Q: The target is a Sphingomonas protein containing a regulator of ribonuclease activity B domain, and the binder is an antibody Fv.

Target: MTDEQLAEHFAEDDTLLEHLAGDGDRHEIPRDVDVGFVGDPEKLEALADALEAQGWDADEVYEGDDGEHVLEVVREQAITRELIHALTAGMLQIAEKYGVTYDGWGCHLEAGTDH

Starting design: VH: EVQLQQSGPELVQPGASVKISCKTSGYTSDLYYIHWVKQSHGKSLEWIGGILSSSGSASYKQSFKDKATLTVDKSSSTAYMELNSLTSEDSAVYYCATVTGKYWGQGTLVTVSA VL: DILLTQSPAILSVSPGERVSFSCRASQSVDFLLHWFQQRINGSPRLLIEYTDDLASGIPSRFSGSGSGTDFTLTINSVESEDIADYYCQQLGNPPLTFGSGTKLEIK

Predicted complex (target, then binder):
């Protein structure tokens, strides 16, 4: 993975984070963060085991509408810019290691109710 | 091939500011991310912050938020770090590096005279 | 901030020996750990990225292993050009941090 590819993904992350902030998200508050992968089901199952060892909750691999297989994993964390850049870099690298495709991250809006 | 060329050594007085440049070349696009790192004599490396060229958005280690300012000039493919209110504790070699760590500048020695 | 503790501070070995460098993190950094070499008067040089991926142009005598909190850099057969300081760096939990370093000396 090149420096340019990482910078491109970081720019996409920043755009999403700016939109969430504009909607009132408080990035420092932990929430469930979802990460998706697509690829061969046996490779996705091996990836699920590796990510569970790192503390992610992995869903069962399932087949989508177009016949591609999907793995979704969840872990609670904040979504500060630096944390999301670290997540993106790590997930891109582990996807490459297991021969699958990183399919992005997402979470619910967390506006917070306390100071 | 990506190359990072830093500005030359600086000898400055306490209380002054210094601005270090890091000119990038060899990218296939104008989209890049530059880290800045401090190394005091005989000490380990310390991350200062990083900057994304597309937005000029910077992140800083908390201890450097009031010390360092990162900027980028996309037209010249040059990243900058300005250090303000210099003290002898700021005397160090300062590096720029790419986000993967594959490419580093040659370092810029900053010496703050006592 | 994640503290990376490298031990020992100095390794002294003979040419041709196998040597291992330890890096321990104060909390898990998953696999997000790099190793750098720095020769005297030189810039840091990436050796190993993401725990065990050998960087381009690095001799195969270098290898990395570990996960979570415990990481190892190994040189299978030390050569005189390997005299340098060695640093680990984590990128799993901001801010990015570097280890204290281990100096390799040849007897």
């Amino acid at each position: 993975m090149t420096d340019e590819q990482l910078a491109e993904h970081f720019a996409e992350d920043d755009t999403l984070l700016e939109h969430l902030a504009g909607d009132g998200d408080r990035h420092e508050i932990p929430r469930d963060v979802d990460v998706g992968f697509v690829g061969d089901p046996e490779k996705l199952e091996a990836l699920a085991d590796a990510l569970e060892a790192q503390g992610w909750d992995a869903d069962e691999v399932y087949e989508g509408d177009d016949g591609e297989h999907v793995l979704e994993v969840v872990r609670e964390q904040a979504i500060t810019r630096e944390l999301i850049h670290a997540l993106t870099a790590g997930m891109l690298q582990i996807a490459e290691k297991y021969g699958v495709t990183y399919d992005g991250w997402g979470c619910h809006l967390e506006a917070g109710t306390d100071h | 091939e990506v190359q990072l060329q830093q500005s030359g050594p600086e000898l400055v007085q306490p209380g002054a500011s210094v601005k270090i440049s890091c000119k990038t070349s060899g990218y296939t696009s104008d989209l890049y991310y530059i880290h800045w790192v401090k190394q005091s004599h005989g000490k380990s490396l310390e991350w200062i912050g990083g900057i994304l060229s597309s937005s000029g958005s910077a992140s800083y280690k908390q201890s450097f938020k009031d010390k360092a300012t990162l900027t980028v000039d996309k037209s010249s493919s040059t990243a900058y770090m300005e250090l303000n209110s210099l003290t002898s504790e700021d005397s160090a070699v300062y590096y720029c590096a790419t986000v993967t760590g594959k490419y580093w500048g040659q370092g810029t020695l900053v010496t703050v005279s006592a | 901030d994640i503290l990376l503790t490298q031990s020992p501070a100095i390794l002294s070995v003979s040419p041709g020996e196998r040597v291992s460098f330890s890096c321990r993190a104060s909390q898990s950094v998953d696999f997000l750990l790099h190793w750098f070499q720095q020769r005297i008067n030189g810039s840091p040089r990436l050796l190993i990225e993401y725990t065990d991926d050998l960087a381009s142009g690095i001799p195969s005598r270098f290898s990395g292993s570990g996960s979570g909190t415990d990481f190892t850099l190994t040189i299978n057969s030390v050569e005189s050009e390997d005299i340098a300081d060695y640093y680990c760096q984590q990128l799993g939990n901001p801010p990015l941090t570097f280890g204290s370093g281990t100096k390799l000396e040849i007897k």

How does the antibody sit?

A: The structures and binding outcomes here are all predictions from modelled complexes, not measurements. Numbering runs sequentially along each chain.

VH covers the target's N-terminal helix. In CDR-H3, T98, V99 and T100 hydrogen-bond to target D3, while CDR-H1 uses Y27 and T28 to hold target E4. VH Y33, L52 and V99 lie against the helix's nonpolar residues. VL mostly faces the target helix running from R81 to K97, with salt bridges from VL D30 to target R75 and VL D52 to target K97. This design is our first reference, the best so far against which a step is judged.

Q: What happens with VH S29Y + VL D52Y?

A: The pair ranks far worse, and no reliable pose emerges. VH S29 in CDR-H1 only grazes target E4, but VL D52 in CDR-L2 pairs with target K97. Tyrosine cannot supply that negative charge, a plausible cost, though either mutation could be responsible.

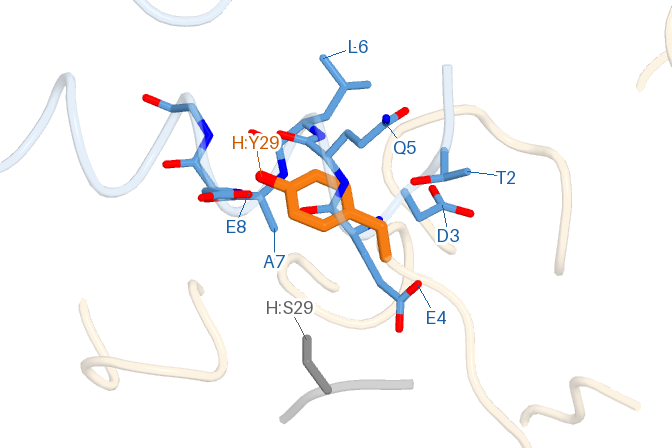
VH S29Y overlaid on the reference pose near target E4, with the old side chain gray, the new one orange and target residues blue. These views use one predicted model apiece and draw its polar contacts as dashes; the text goes by what most predictions agree on, which may be fewer bonds.

Q: And VH S29N + VL Y50L?

A: The modelled interaction gets weaker. VH N29 brushes target E4 just as serine does. In CDR-L2, leucine still touches target Q93, but VL D53 loses its hydrogen bond to Q93 and VL F31 loses contact with target G90. The aromatic ring may help support these neighbors.

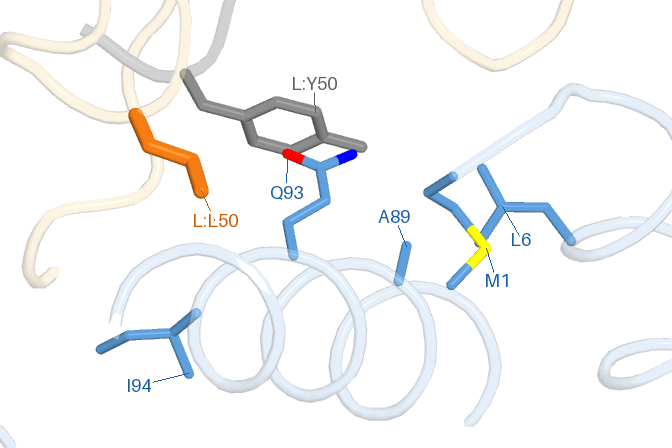
VL Y50L near target A89, Q93 and I94.

Q: How about VH S54G + VH T98L?

A: This is expected to hurt badly, and the binder's placement becomes uncertain. VH S54 in CDR-H2 has only a glancing contact with target A11. VH T98 hydrogen-bonds to target D3, so I suspect the leucine, which has no hydroxyl to offer that carboxylate.

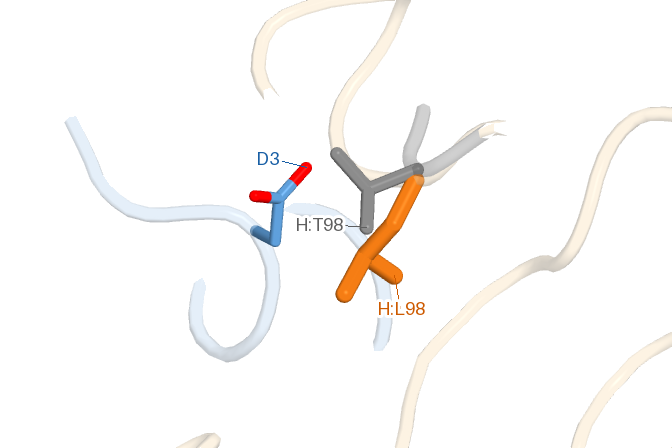
VH T98L beside target D3, overlaid on the reference pose.

Q: What does VH Y33I + VL Y50W do?

A: It is predicted to be harmless but no better, so the reference stays. In CDR-H1, isoleucine keeps the contact with target F10 and adds A7, while VH V99 loses F10. VL W50 still lies against target Q93, now hydrogen-bonds to it, and reaches target M1. The gains and the loss may cancel.

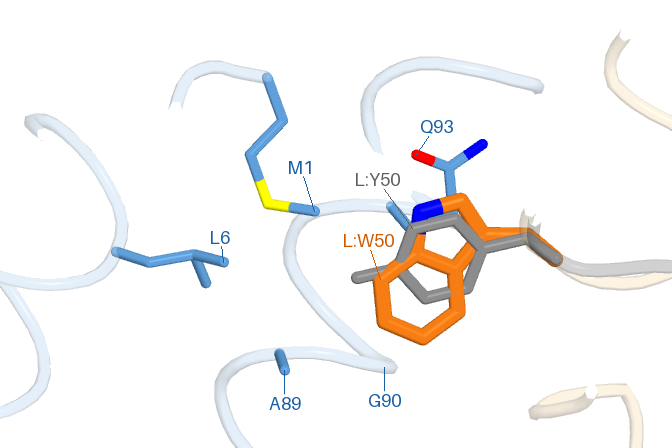
VL Y50W near target M1, G90 and Q93.

Q: What about VH T28Y + VH T100R?

A: The calculation strongly disfavors it and yields no trustworthy pose. Each threonine bonds through both backbone and side chain, VH T28 to target E4 and VH T100 to target D3. Arginine might seem a natural partner for aspartate, but these close contacts probably suit short side chains.

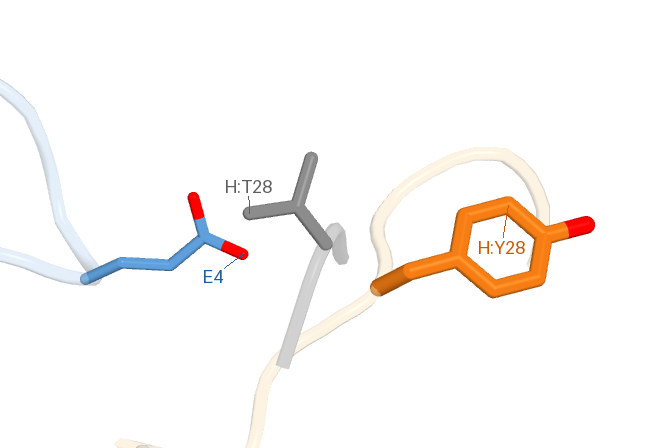
VH T28Y beside target E4, overlaid on the reference pose.

Q: And VL L32Y + VL Y50R?

A: It ranks much worse, with no dependable pose to inspect. VL L32 in CDR-L1 skims target A86 and G90, and VL Y50 rests on target Q93. One mutation adds bulk, and the other swaps a ring for a flexible positive side chain. This step cannot separate their effects.

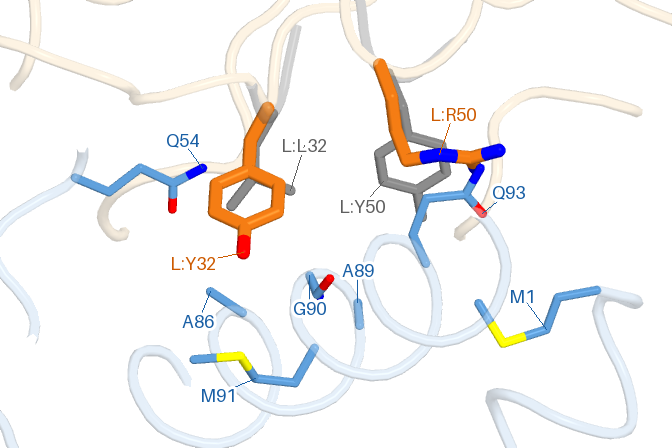
VL Y50R and VL L32Y overlaid on the reference pose near target A86, G90 and Q93.

Q: How does VH Y32K + VH L52N fare?

A: It is predicted to be very harmful, and the model cannot place the binder with confidence. VH Y32 in CDR-H1 hardly meets target A7, whereas VH L52 in CDR-H2 covers target A7 and A11. Polar replacements are likely a poor match for those alanine methyl groups.

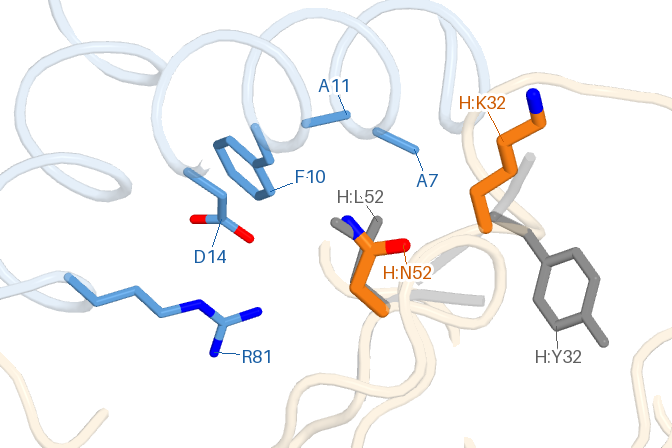
VH L52N and VH Y32K overlaid on the reference pose near target A7, F10 and A11.

Q: What about VH S29Y + VL P94L?

A: The ranking is far worse, and the pose is unresolved. VL P94 sits against target E82 and L83, and leucine would remove its constraint on the CDR-L3 backbone. Both steps containing VH S29Y fare badly, so a large ring near target E4 is also suspect.

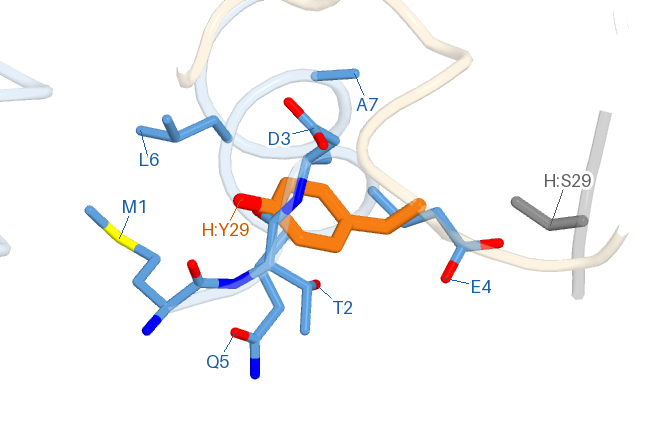
VH S29Y overlaid on the reference pose near target D3, E4 and A7.

Q: And VH Y27K + VH T98Y?

A: The modelled interaction gets much weaker. VH K27 fails to keep tyrosine's contact with target E4, despite its opposite charge. VH Y98 touches target D3 without threonine's hydrogen bond, and neighboring VH V99 loses both its backbone bond and its packing there. The larger ring seems to disturb the loop's fit.

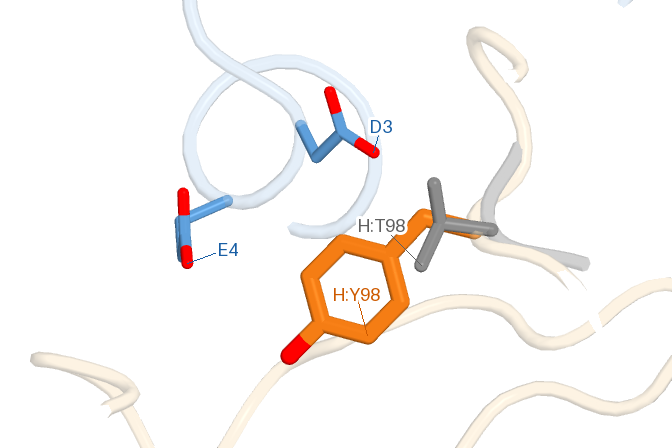
VH T98Y near target D3 and E4.

Q: What comes of VH T98I + VL F31Y?

A: It is heavily disfavored by the calculation, which finds no convincing pose. Isoleucine is branched like threonine but lacks the hydroxyl that bonds to target D3. VL F31 in CDR-L1 nestles against target Q54, G90 and I94, where an added hydroxyl may not fit. All three replacements of VH T98 accompany large losses, though none is tested alone.

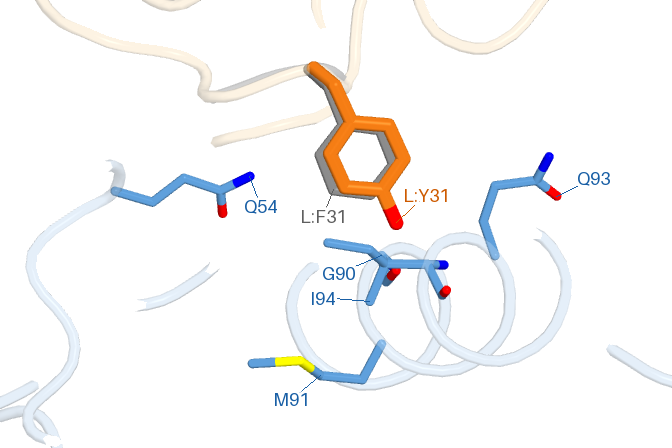
VL F31Y overlaid on the reference pose near target Q54, G90 and I94.

Q: How about VH S55T + VL D30E?

A: It ranks about level, and the reference is unchanged. Neither serine nor threonine at this CDR-H2 position makes lasting contact with the target. In CDR-L1, the longer glutamate keeps the salt bridge to target R75 but gives up packing against target Q54.

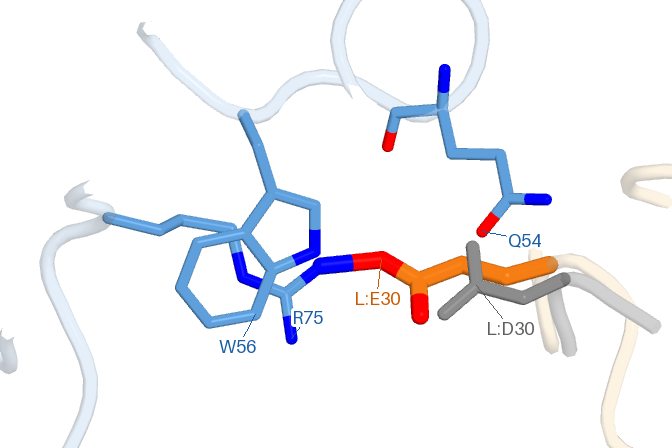
VL D30E near target Q54, W56 and R75.

Q: What does VH Y32F + VL L32Y give?

A: The modelled interaction gets stronger, and this becomes the reference. VH F32 stays at the fringe of target A7. VL Y32 settles onto target G90, which leucine only skims. Glycine leaves a helix surface exposed for a flat ring, so this may explain the gain. It also shifts suspicion for the earlier loss with VL L32Y toward its partner, VL Y50R.

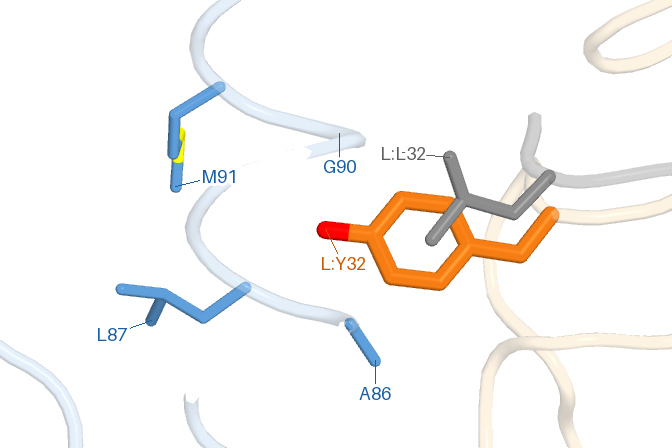
VL L32Y near target A86, L87, G90 and M91.

Q: And VH L31K + VH S59Q?

A: This is expected to hurt. In CDR-H1, the reference's leucine touches target A7 and E8, while lysine keeps only E8 and forms no salt bridge. In CDR-H2, glutamine contacts target R81 and E82 but loses serine's hydrogen bonds to both. The short hydroxyl probably fits that charged pair better.

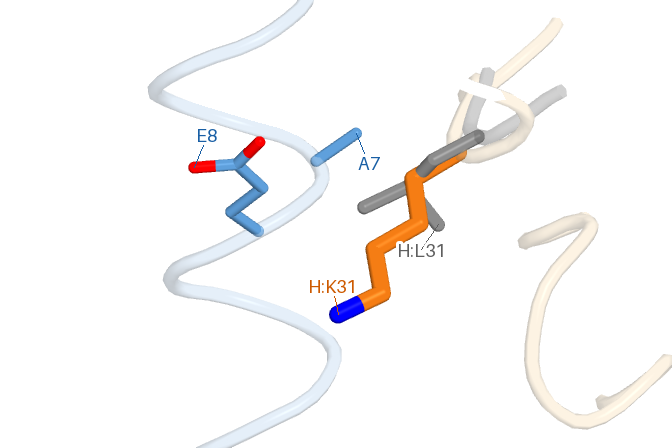
VH L31K beside target A7 and E8.

Q: What about VH S29N + VL D30E?

A: The calculation favors it, and both mutations join the reference. Their own contacts do not explain why: VH N29 keeps the backbone hydrogen bond that serine now makes to target E4, and VL E30 keeps the salt bridge to target R75. Nearby, VL Y32 gains a hydrogen bond to the backbone of target A86. That tyrosine is absent from the earlier steps with these mutations, which may account for the difference.

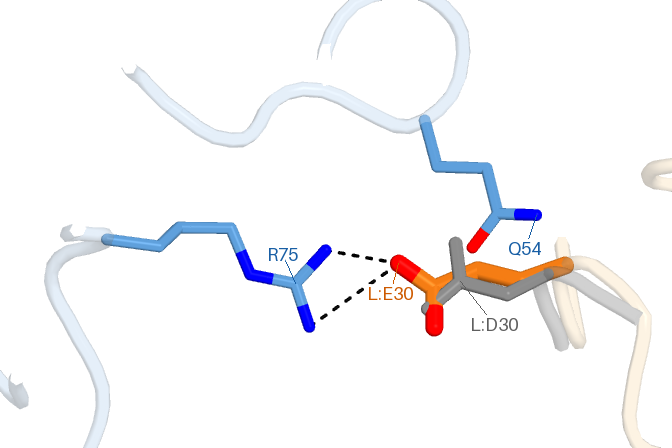
VL D30E near target Q54 and R75.

Q: How does VH Y27P + VL D53G turn out?

A: It is predicted to be highly harmful. Proline loses the contact with target E4, VH T28 loses both its hydrogen bonds there, and VH V99 no longer packs against target D3. Proline may be distorting CDR-H1. In CDR-L2, glycine gives up the hydrogen bond to target Q93. A new contact between VL Y50 and target A89 evidently does not compensate.

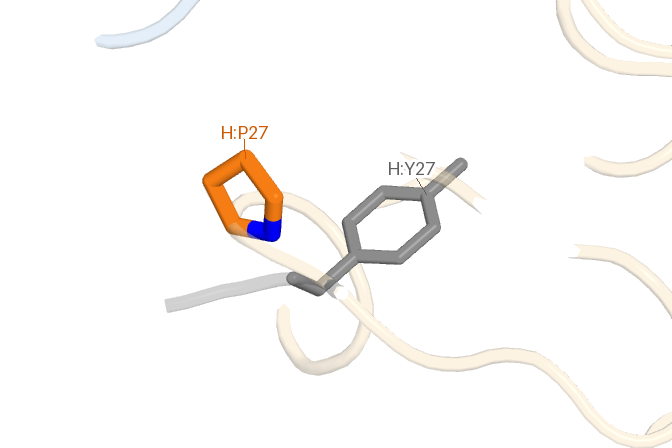
VH Y27P, with the reference binder overlaid on the variant's pose.

Q: And VH S57L + VL L91T?

A: It ranks better and becomes the reference. In CDR-H2, leucine trades a backbone hydrogen bond to target R81 for packing against it, plausibly along arginine's hydrocarbon stem. VL T91 in CDR-L3, like the leucine before it, scarcely reaches target A86, while VL F31 regains contact with target I94. Either mutation could contribute.

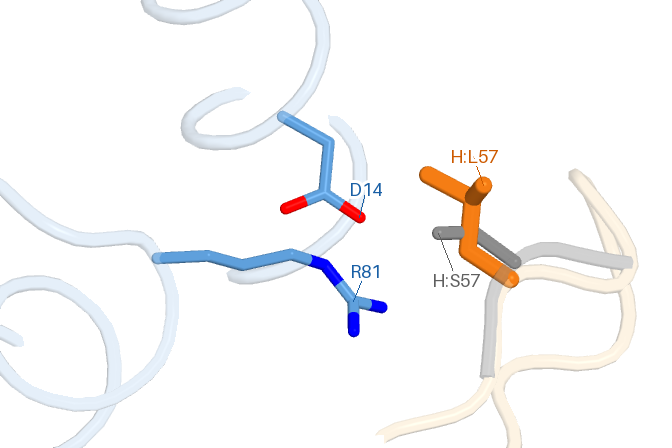
VH S57L near target D14 and R81.

Q: Which design is best overall?

A: That one, which ranks far better than the start and has a confidently predicted interface. It carries VH S29N + Y32F + S57L and VL D30E + L32Y + L91T.

Final design: VH: EVQLQQSGPELVQPGASVKISCKTSGYTNDLFYIHWVKQSHGKSLEWIGGILSSSGLASYKQSFKDKATLTVDKSSSTAYMELNSLTSEDSAVYYCATVTGKYWGQGTLVTVSA VL: DILLTQSPAILSVSPGERVSFSCRASQSVEFYLHWFQQRINGSPRLLIEYTDDLASGIPSRFSGSGSGTDFTLTINSVESEDIADYYCQQTGNPPLTFGSGTKLEIK

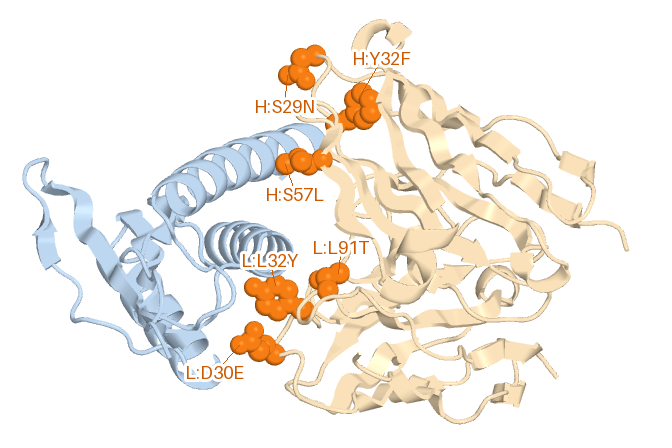
The final complex, with the target pale blue, the binder pale orange and side chains that differ from the start as orange spheres.

Q: So what does this target want from a binder?

A: The predictions favor small hydrogen-bonding side chains at target D3 and E4, supplied by VH T28, T98 and T100, with the ring of VH Y27 alongside. The adjoining A7, F10 and A11 surface suits hydrophobic residues at VH 31, 33, 52 and 99. Around target R81 and E82, the favored design has serine at VH 59, leucine at VH 57 and proline at VL 94.

Target G90 and Q93 suit aromatic rings: VL F31, VL Y32, and tyrosine or tryptophan at VL 50. Acidic residues at VL 30, 52 and 53 meet target R75, K97 and Q93, respectively.

Since the mutations come in pairs, individual blame is an inference. Still, the predictions argue against bulky replacements in VH 27–29 or at VH 98 and 100, losing the rings at VH 27 or VL 50, and adding lysine or arginine simply because the target surface is acidic.